Recognition of a Cytochrome c Family Protein by a Nanobody

The target was a cytochrome c family protein from Pseudomonadota. The site lay across several helices and their neighbouring loops, where nonpolar side chains sat among many acidic ones.

Target sequence: MKRLVFIAGGGAALIGAALYAYTTVSAETDRVVLKDTDPVIVALGASVYEANCASCHGANLEGQANWRSPDEDGRLPAPPHDETGHTWHHDGDTLFRLTKYGTGALIGDPDYASNMPIYEGVLSDEEIIAVLSYIKSTWPDDVRARHDEMENRQ

Starting nanobody: QVQLVETGGGLVQAGGSLRLSCVASGGTFSTFIMGWFRQAPGKERDFVAGILPRVGRTYYQDSVKGRFTISRDNAKNTVYLQMNSLKPEDTAVYYCKALTNLLGRRRSDEDVWGRGTLVTVSS

The predicted pose of the binder on its target:
Amino acid sequence: MKRLVFIAGGGAALIGAALYAYTTVSAETDRVVLKDTDPVIVALGASVYEANCASCHGANLEGQANWRSPDEDGRLPAPPHDETGHTWHHDGDTLFRLTKYGTGALIGDPDYASNMPIYEGVLSDEEIIAVLSYIKSTWPDDVRARHDEMENRQ
Amino acid sequence: QVQLVETGGGLVQAGGSLRLSCVASGGTFSTFIMGWFRQAPGKERDFVAGILPRVGRTYYQDSVKGRFTISRDNAKNTVYLQMNSLKPEDTAVYYCKALTNLLGRRRSDEDVWGRGTLVTVSS
């Protein structure tokens, strides 16, 4: 009985290993991209932005005054998320990881001090993609097109 | 392929109520982001309400907050829009929409719309 199960389990293990390898390869090649043209995700993203982002980044994505200069604690004020800031210089996957895990995790510096919250466990992945998609949807057409080109090269 | 069918539209007096239903077939409904949109004559299609799959959070256009409620029943593959305190300006064709692959890491996504159901609110 156990020998028959192990023989059948051996075949199942080989099939399972192949499926595992297939899924891990697919997952490693997939990256988050923003969905700035989808009307449902953009609408949800606007709501997420108002609730979680606008108090620091501005209702009009304008950022805080003097955002290029550290405050007295050495931390940067919230930058703009419009075309005058640097948000559109990063692909969607980088923006997603920065929002979810924070700058320190992204650059490998666990002591990095930031005024921006880490959203892991606070916002779902859907909500993070939604807010970033909303932000992108507000950019001028040429900026969005350049960002699209950057994402398509991945 | 995912298909969506709305029901529940009709004629109602101002101040009345309607419940719209949208039944999905195909795909894995419990993972979809679902939304309701509406299009009044001569206007663009506007967002009304949305609902996330896992957290189940709901989002509303300001003009419908407190009057409309979106909900989902994953066992029935159905999203609902309960519309209370209806006003003549709520008159529109109401469309159900699914976003079926948000967490897929591909740019292209299968956008699915229903055919719509007409809601007419008489004064």

All structures and binding outcomes here were computed predictions, not measurements. Numbering is sequential along each chain and follows no antibody scheme. Each step edited the binder and was judged against the incumbent, the best design up to that point.

The first step, Arg107Leu in CDR3, gave a binder predicted to bind far worse. The arginine had formed salt bridges with the target's Asp148 and Glu151, despite the like charge of nearby Lys136. Leucine could supply neither bridge, which probably explains why the variant found no reliable pose.

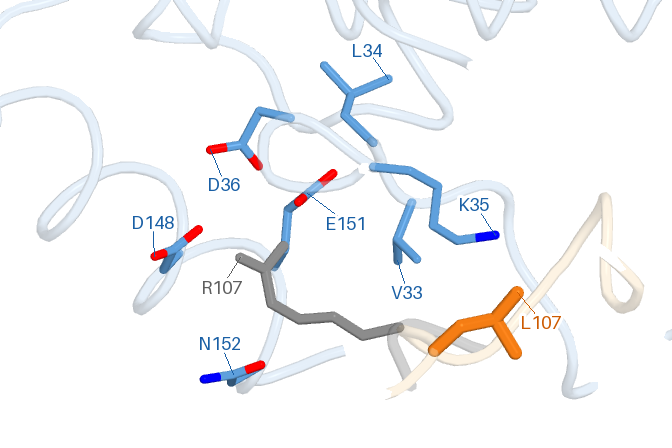
Arg107Leu (old side chain gray, new one orange), laid onto the earlier pose, with target residues including Asp148 and Glu151 in blue. Dashes in these pictures mark polar contacts in a single prediction; the description keeps to bonds found in a majority of the models.

With Arg106His and Arg107Tyr engineered into CDR3, the target was predicted to find the binder a looser partner. Arg106 had only grazed the target's Arg31, Val33 and Lys35, and the variant could not be placed with confidence. Losing the charge at 107 was a plausible cause, though the two edits were not separated.

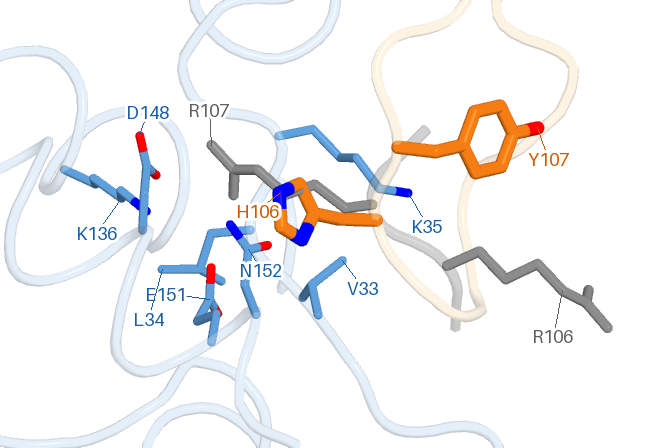
Arg106His and Arg107Tyr, laid onto the earlier pose, with target Val33, Lys35, Asp148 and Glu151.

With Tyr59Gln, Leu103Gln and Arg105Ala, the binder ranked far below the incumbent in predicted binding. Tyr59 in CDR2 had rested on the target's Leu44, Ser47 and Val48 and hydrogen-bonded to Glu127. In CDR3, Leu103 had lain against target Asp125 and Glu126, while Arg105 made little contact. No dependable pose emerged, perhaps because two packing side chains had turned polar at once.

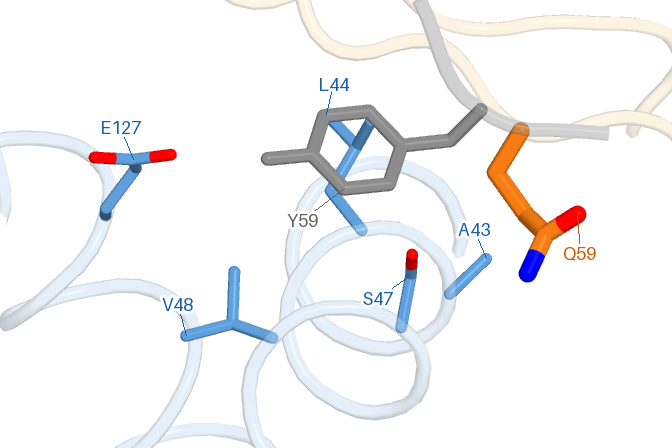
Tyr59Gln with target Leu44, Ser47, Val48 and Glu127.

Computed binding strength for the Arg57Tyr, Gly104Ala and Arg107Pro variant was lower than for the incumbent. At 57 in CDR2, a salt bridge to the target's Glu127 gave way to packing on Ser47, Val48 and Glu127 and a hydrogen bond to Asn52. Ala104 made a backbone hydrogen bond to target Lys35, but Pro107 held no lasting contact. The pose shifted, and the binder's Arg54 lost its bridge to Glu126. The new contacts apparently could not repay so many lost ion pairs.

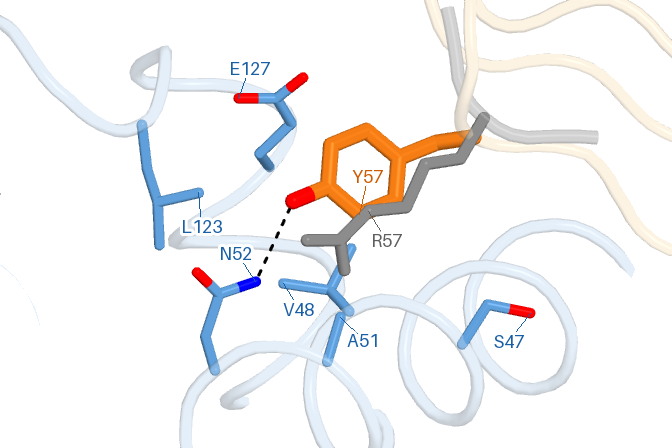
Arg57Tyr, with the old binder laid onto the new pose, beside target Ser47, Val48, Asn52 and Glu127.

All told, the variant carrying Lys97Tyr and Gly104Lys in CDR3 was predicted to bind more strongly, and it became the incumbent. Lys97 had paired with the target's Asp38 and touched Pro39 and Val40, whereas the tyrosine packed on Val40 alone. Lys104 made a backbone hydrogen bond to target Lys35, which glycine had only brushed. An aromatic ring may have suited the nonpolar valine, and replacing glycine may have steadied the loop, but neither edit was tested alone.

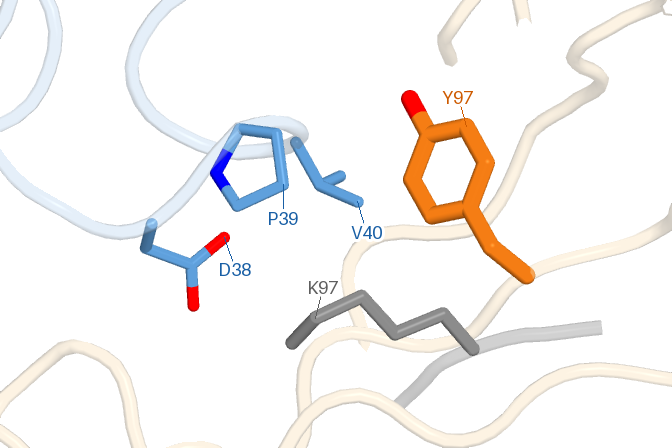
Lys97Tyr with target Asp38, Pro39 and Val40.

When the binder took on Leu99Gly and Arg107Gly, the predicted result was a large loss of binding. Leu99 in CDR3 had covered the target's Val40 and Ile41, and Arg107 had bridged to Asp148 and Glu151. The glycines removed both side chains and probably loosened the loop, and no credible pose remained.

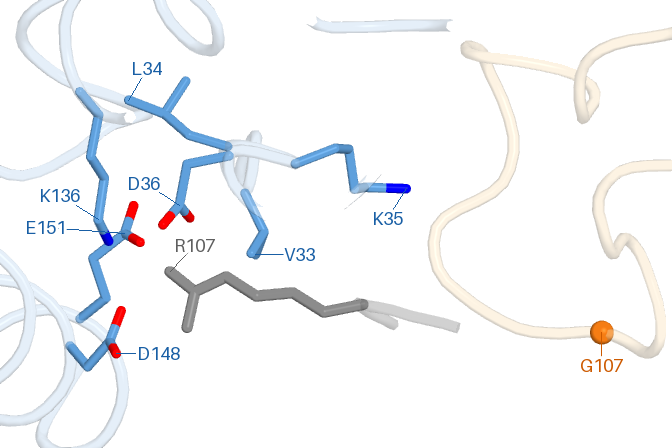
Arg107Gly, laid onto the earlier pose, with target Val33, Lys136, Asp148 and Glu151.

With Arg54Tyr and Leu99Gln in place, the binder was predicted to bind far worse. Arg54 in CDR2 had formed a salt bridge with the target's Glu126, which a neutral tyrosine could not do, and glutamine offered a polar amide to the greasy Val40 and Ile41. Either mismatch might have left the pose as uncertain as it was.

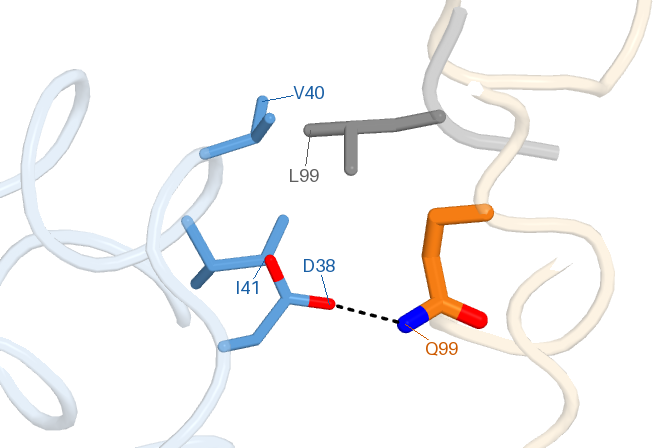
Leu99Gln with target Asp38, Val40 and Ile41.

Arg106Tyr on its own made the binder a looser partner in the prediction. In this incumbent, Arg106 had a backbone hydrogen bond to the target's Lys35, while the tyrosine kept no stable contact. Since that bond involved the backbone, the side chain may have acted indirectly, through loop shape or attraction to an acidic target.

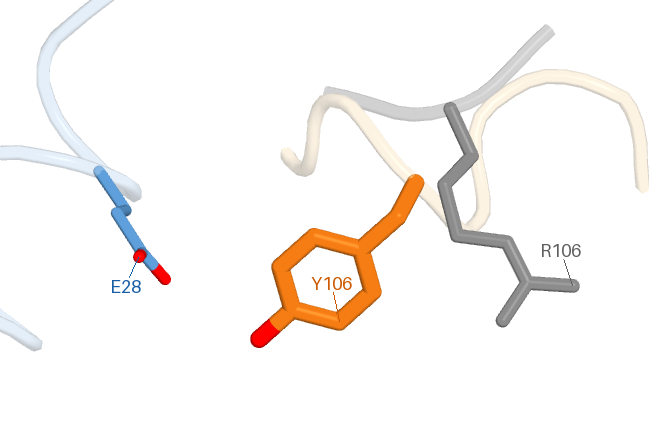
Arg106Tyr with target Glu28.

With Ile33Val, Leu52Ile and Leu102Val, the binder ranked above the incumbent in predicted binding and replaced it. In CDR1, the binder's Val33 kept the target's Glu126 but released Leu44, which Ile52 in CDR2 picked up alongside Glu127. Val102 in CDR3 stayed on target Glu126 and Ile129 but left Lys35 and Ile41, and Arg107 lost its bridge to Asp148. Compact, beta-branched side chains may have fitted the helices better, although the contacts did not explain the gain.

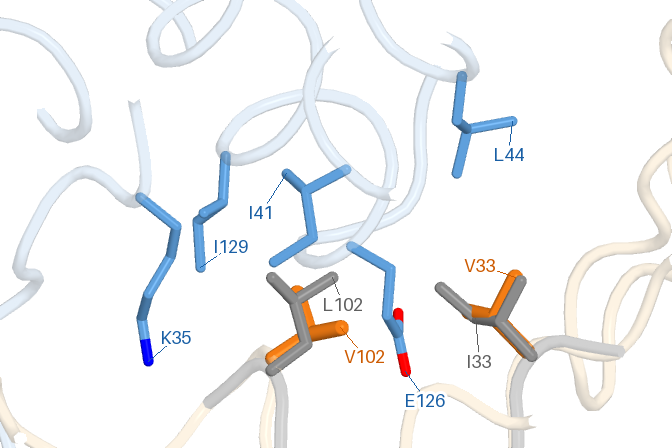
Leu102Val and Ile33Val with target Ile41, Leu44, Glu126 and Ile129.

Modelled binding strength for the Arg54Gly, Leu99Tyr and Arg105Gln variant was far lower than for the incumbent. Gly54 gave up the salt bridge to the target's Glu126. Tyr99 kept Ile41 but traded Val40 for Lys35 and Asp38, and Gln105 settled against target Val33. The binder's Ile52 also came off Leu44. The lost charges and altered nonpolar packing were both plausible contributors.

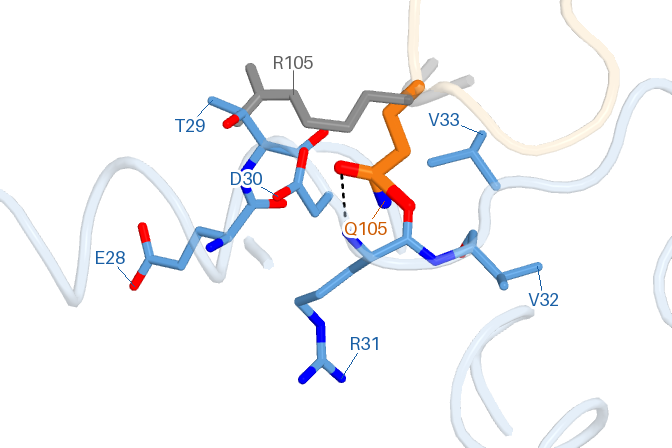
Arg105Gln with the target stretch from Glu28 to Val33.

The variant with Val102Tyr, Leu103Trp and Arg106Phe was, all told, expected to bind much more weakly. Tyr102 added the target's Ile41 to its contacts with Glu126 and Ile129, Trp103 moved from Asp125 and Glu126 to Ile129, and Phe106 found no steady partner. Three aromatic rings may have been too bulky for this part of CDR3, and another positive charge was gone.

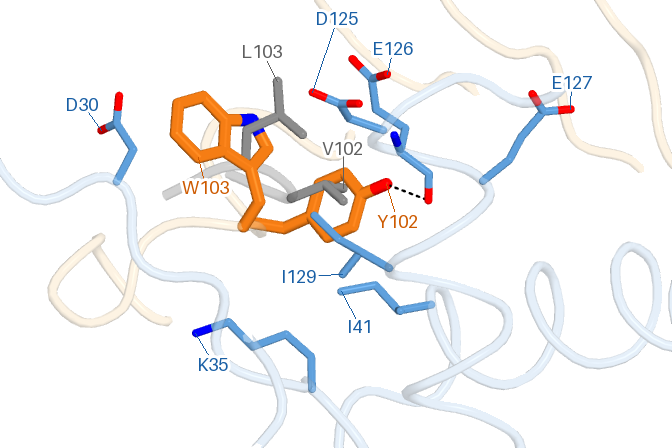
Val102Tyr and Leu103Trp with target Ile41, Asp125, Glu126 and Ile129.

When the binder took on Thr31Trp in CDR1, the computed result was a loss of binding. Threonine had just reached the target's Glu126, and tryptophan made no persistent contact. The pose shifted, bringing the binder's Ile52 onto Glu126 but taking Val102 off it. The large ring seemed to disturb the fit without adding an interaction of its own.

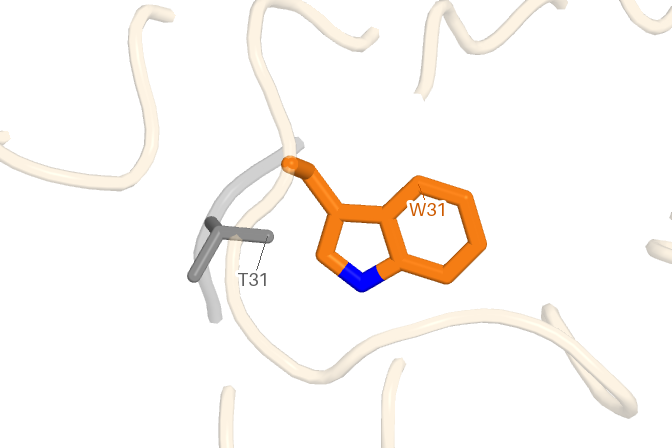
Thr31Trp, with no target residue near enough to be drawn.

With Tyr59Met in place, the binder was predicted to bind far worse, and its pose was unresolved. The tyrosine had spread across the target's Leu44, Ser47, Val48 and Glu127 and hydrogen-bonded to that glutamate. Methionine was hydrophobic but had neither ring nor hydroxyl. Taken with the earlier glutamine variant, this suggested a need for the flat face, the hydrogen bond or both.

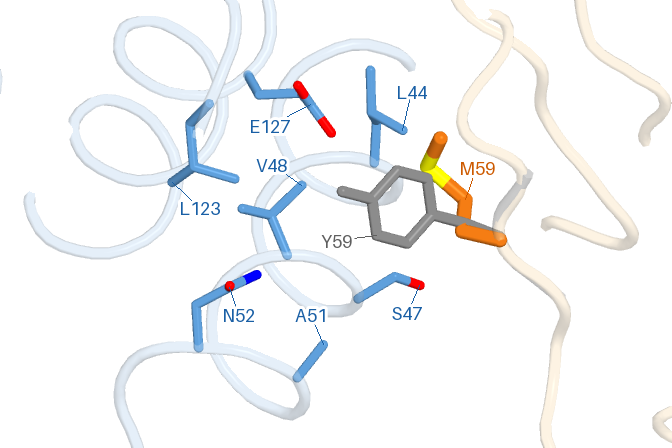
Tyr59Met, laid onto the earlier pose, with target Leu44, Ser47, Val48 and Glu127.

Tyr97Trp left the binder an essentially unchanged partner in the prediction, and the tyrosine was retained. Both rings packed on the target's Val40, so the larger one apparently had little more to offer. Arg107 gained salt bridges to Asp148 and Glu151 but also approached the positive Lys136, with no net benefit evident.

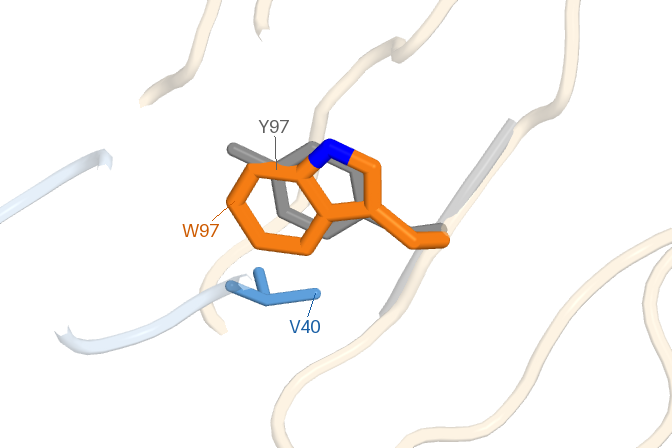
Tyr97Trp with target Val40.

With Pro53Val in CDR2, the binder ranked above the incumbent in predicted binding, and the edit was kept. Proline had lightly touched the target's Glu126, and valine had no consistent contact. The pose shifted, however: the binder's Val33 gained target Val40 and Ile41 and its framework Phe37 regained Pro39, while Leu99 left Val40. The benefit was probably indirect, with removal of the proline letting the loop and binder reseat.

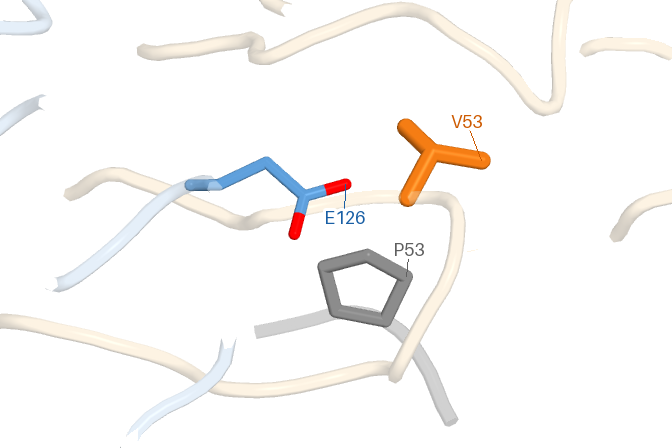
Pro53Val with target Glu126.

That design was the best overall. It carried Ile33Val, Leu52Ile, Pro53Val, Lys97Tyr, Leu102Val and Gly104Lys, had a confidently modelled interface, and was predicted to bind far better than the starting nanobody.

Final nanobody: QVQLVETGGGLVQAGGSLRLSCVASGGTFSTFVMGWFRQAPGKERDFVAGIIVRVGRTYYQDSVKGRFTISRDNAKNTVYLQMNSLKPEDTAVYYCYALTNVLKRRRSDEDVWGRGTLVTVSS

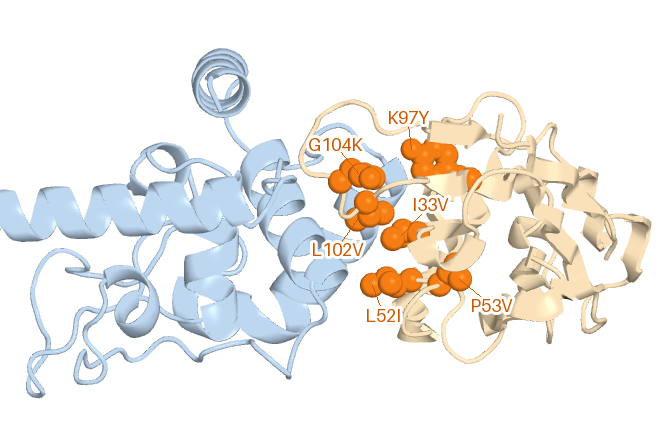
The final complex, with the target pale blue, the binder pale orange and the side chains that differ from the start as orange spheres.

The predictions favored a nonpolar centre flanked by positive charges. The target's Pro39, Val40, Ile41, Ala43 and Leu44 were covered by the binder's Val33, Ile52 and Leu99, its framework Phe37, Phe47 and Trp113, and an aromatic residue at 97, where tyrosine and tryptophan served about equally. Tyr59 combined packing with a hydrogen bond to target Glu127. Binder arginines met the surrounding acids: Arg54 at Glu126, Arg57 at Glu127, and Arg107 at Asp36, Asp148 and Glu151. Aliphatic side chains at 102 and 103 lay against target Glu126, and Lys104 held a backbone bond to Lys35.

Single edits argued for keeping Tyr59, Arg106 and Arg107, for valine over proline at 53, and against tryptophan at 31. Combined edits argued less directly against replacing Arg54, Arg57 or Leu99, or crowding 102 and 103 with aromatic rings. On this target, the predictions favored modest changes in shape that preserved the arginines and the tyrosine at 59.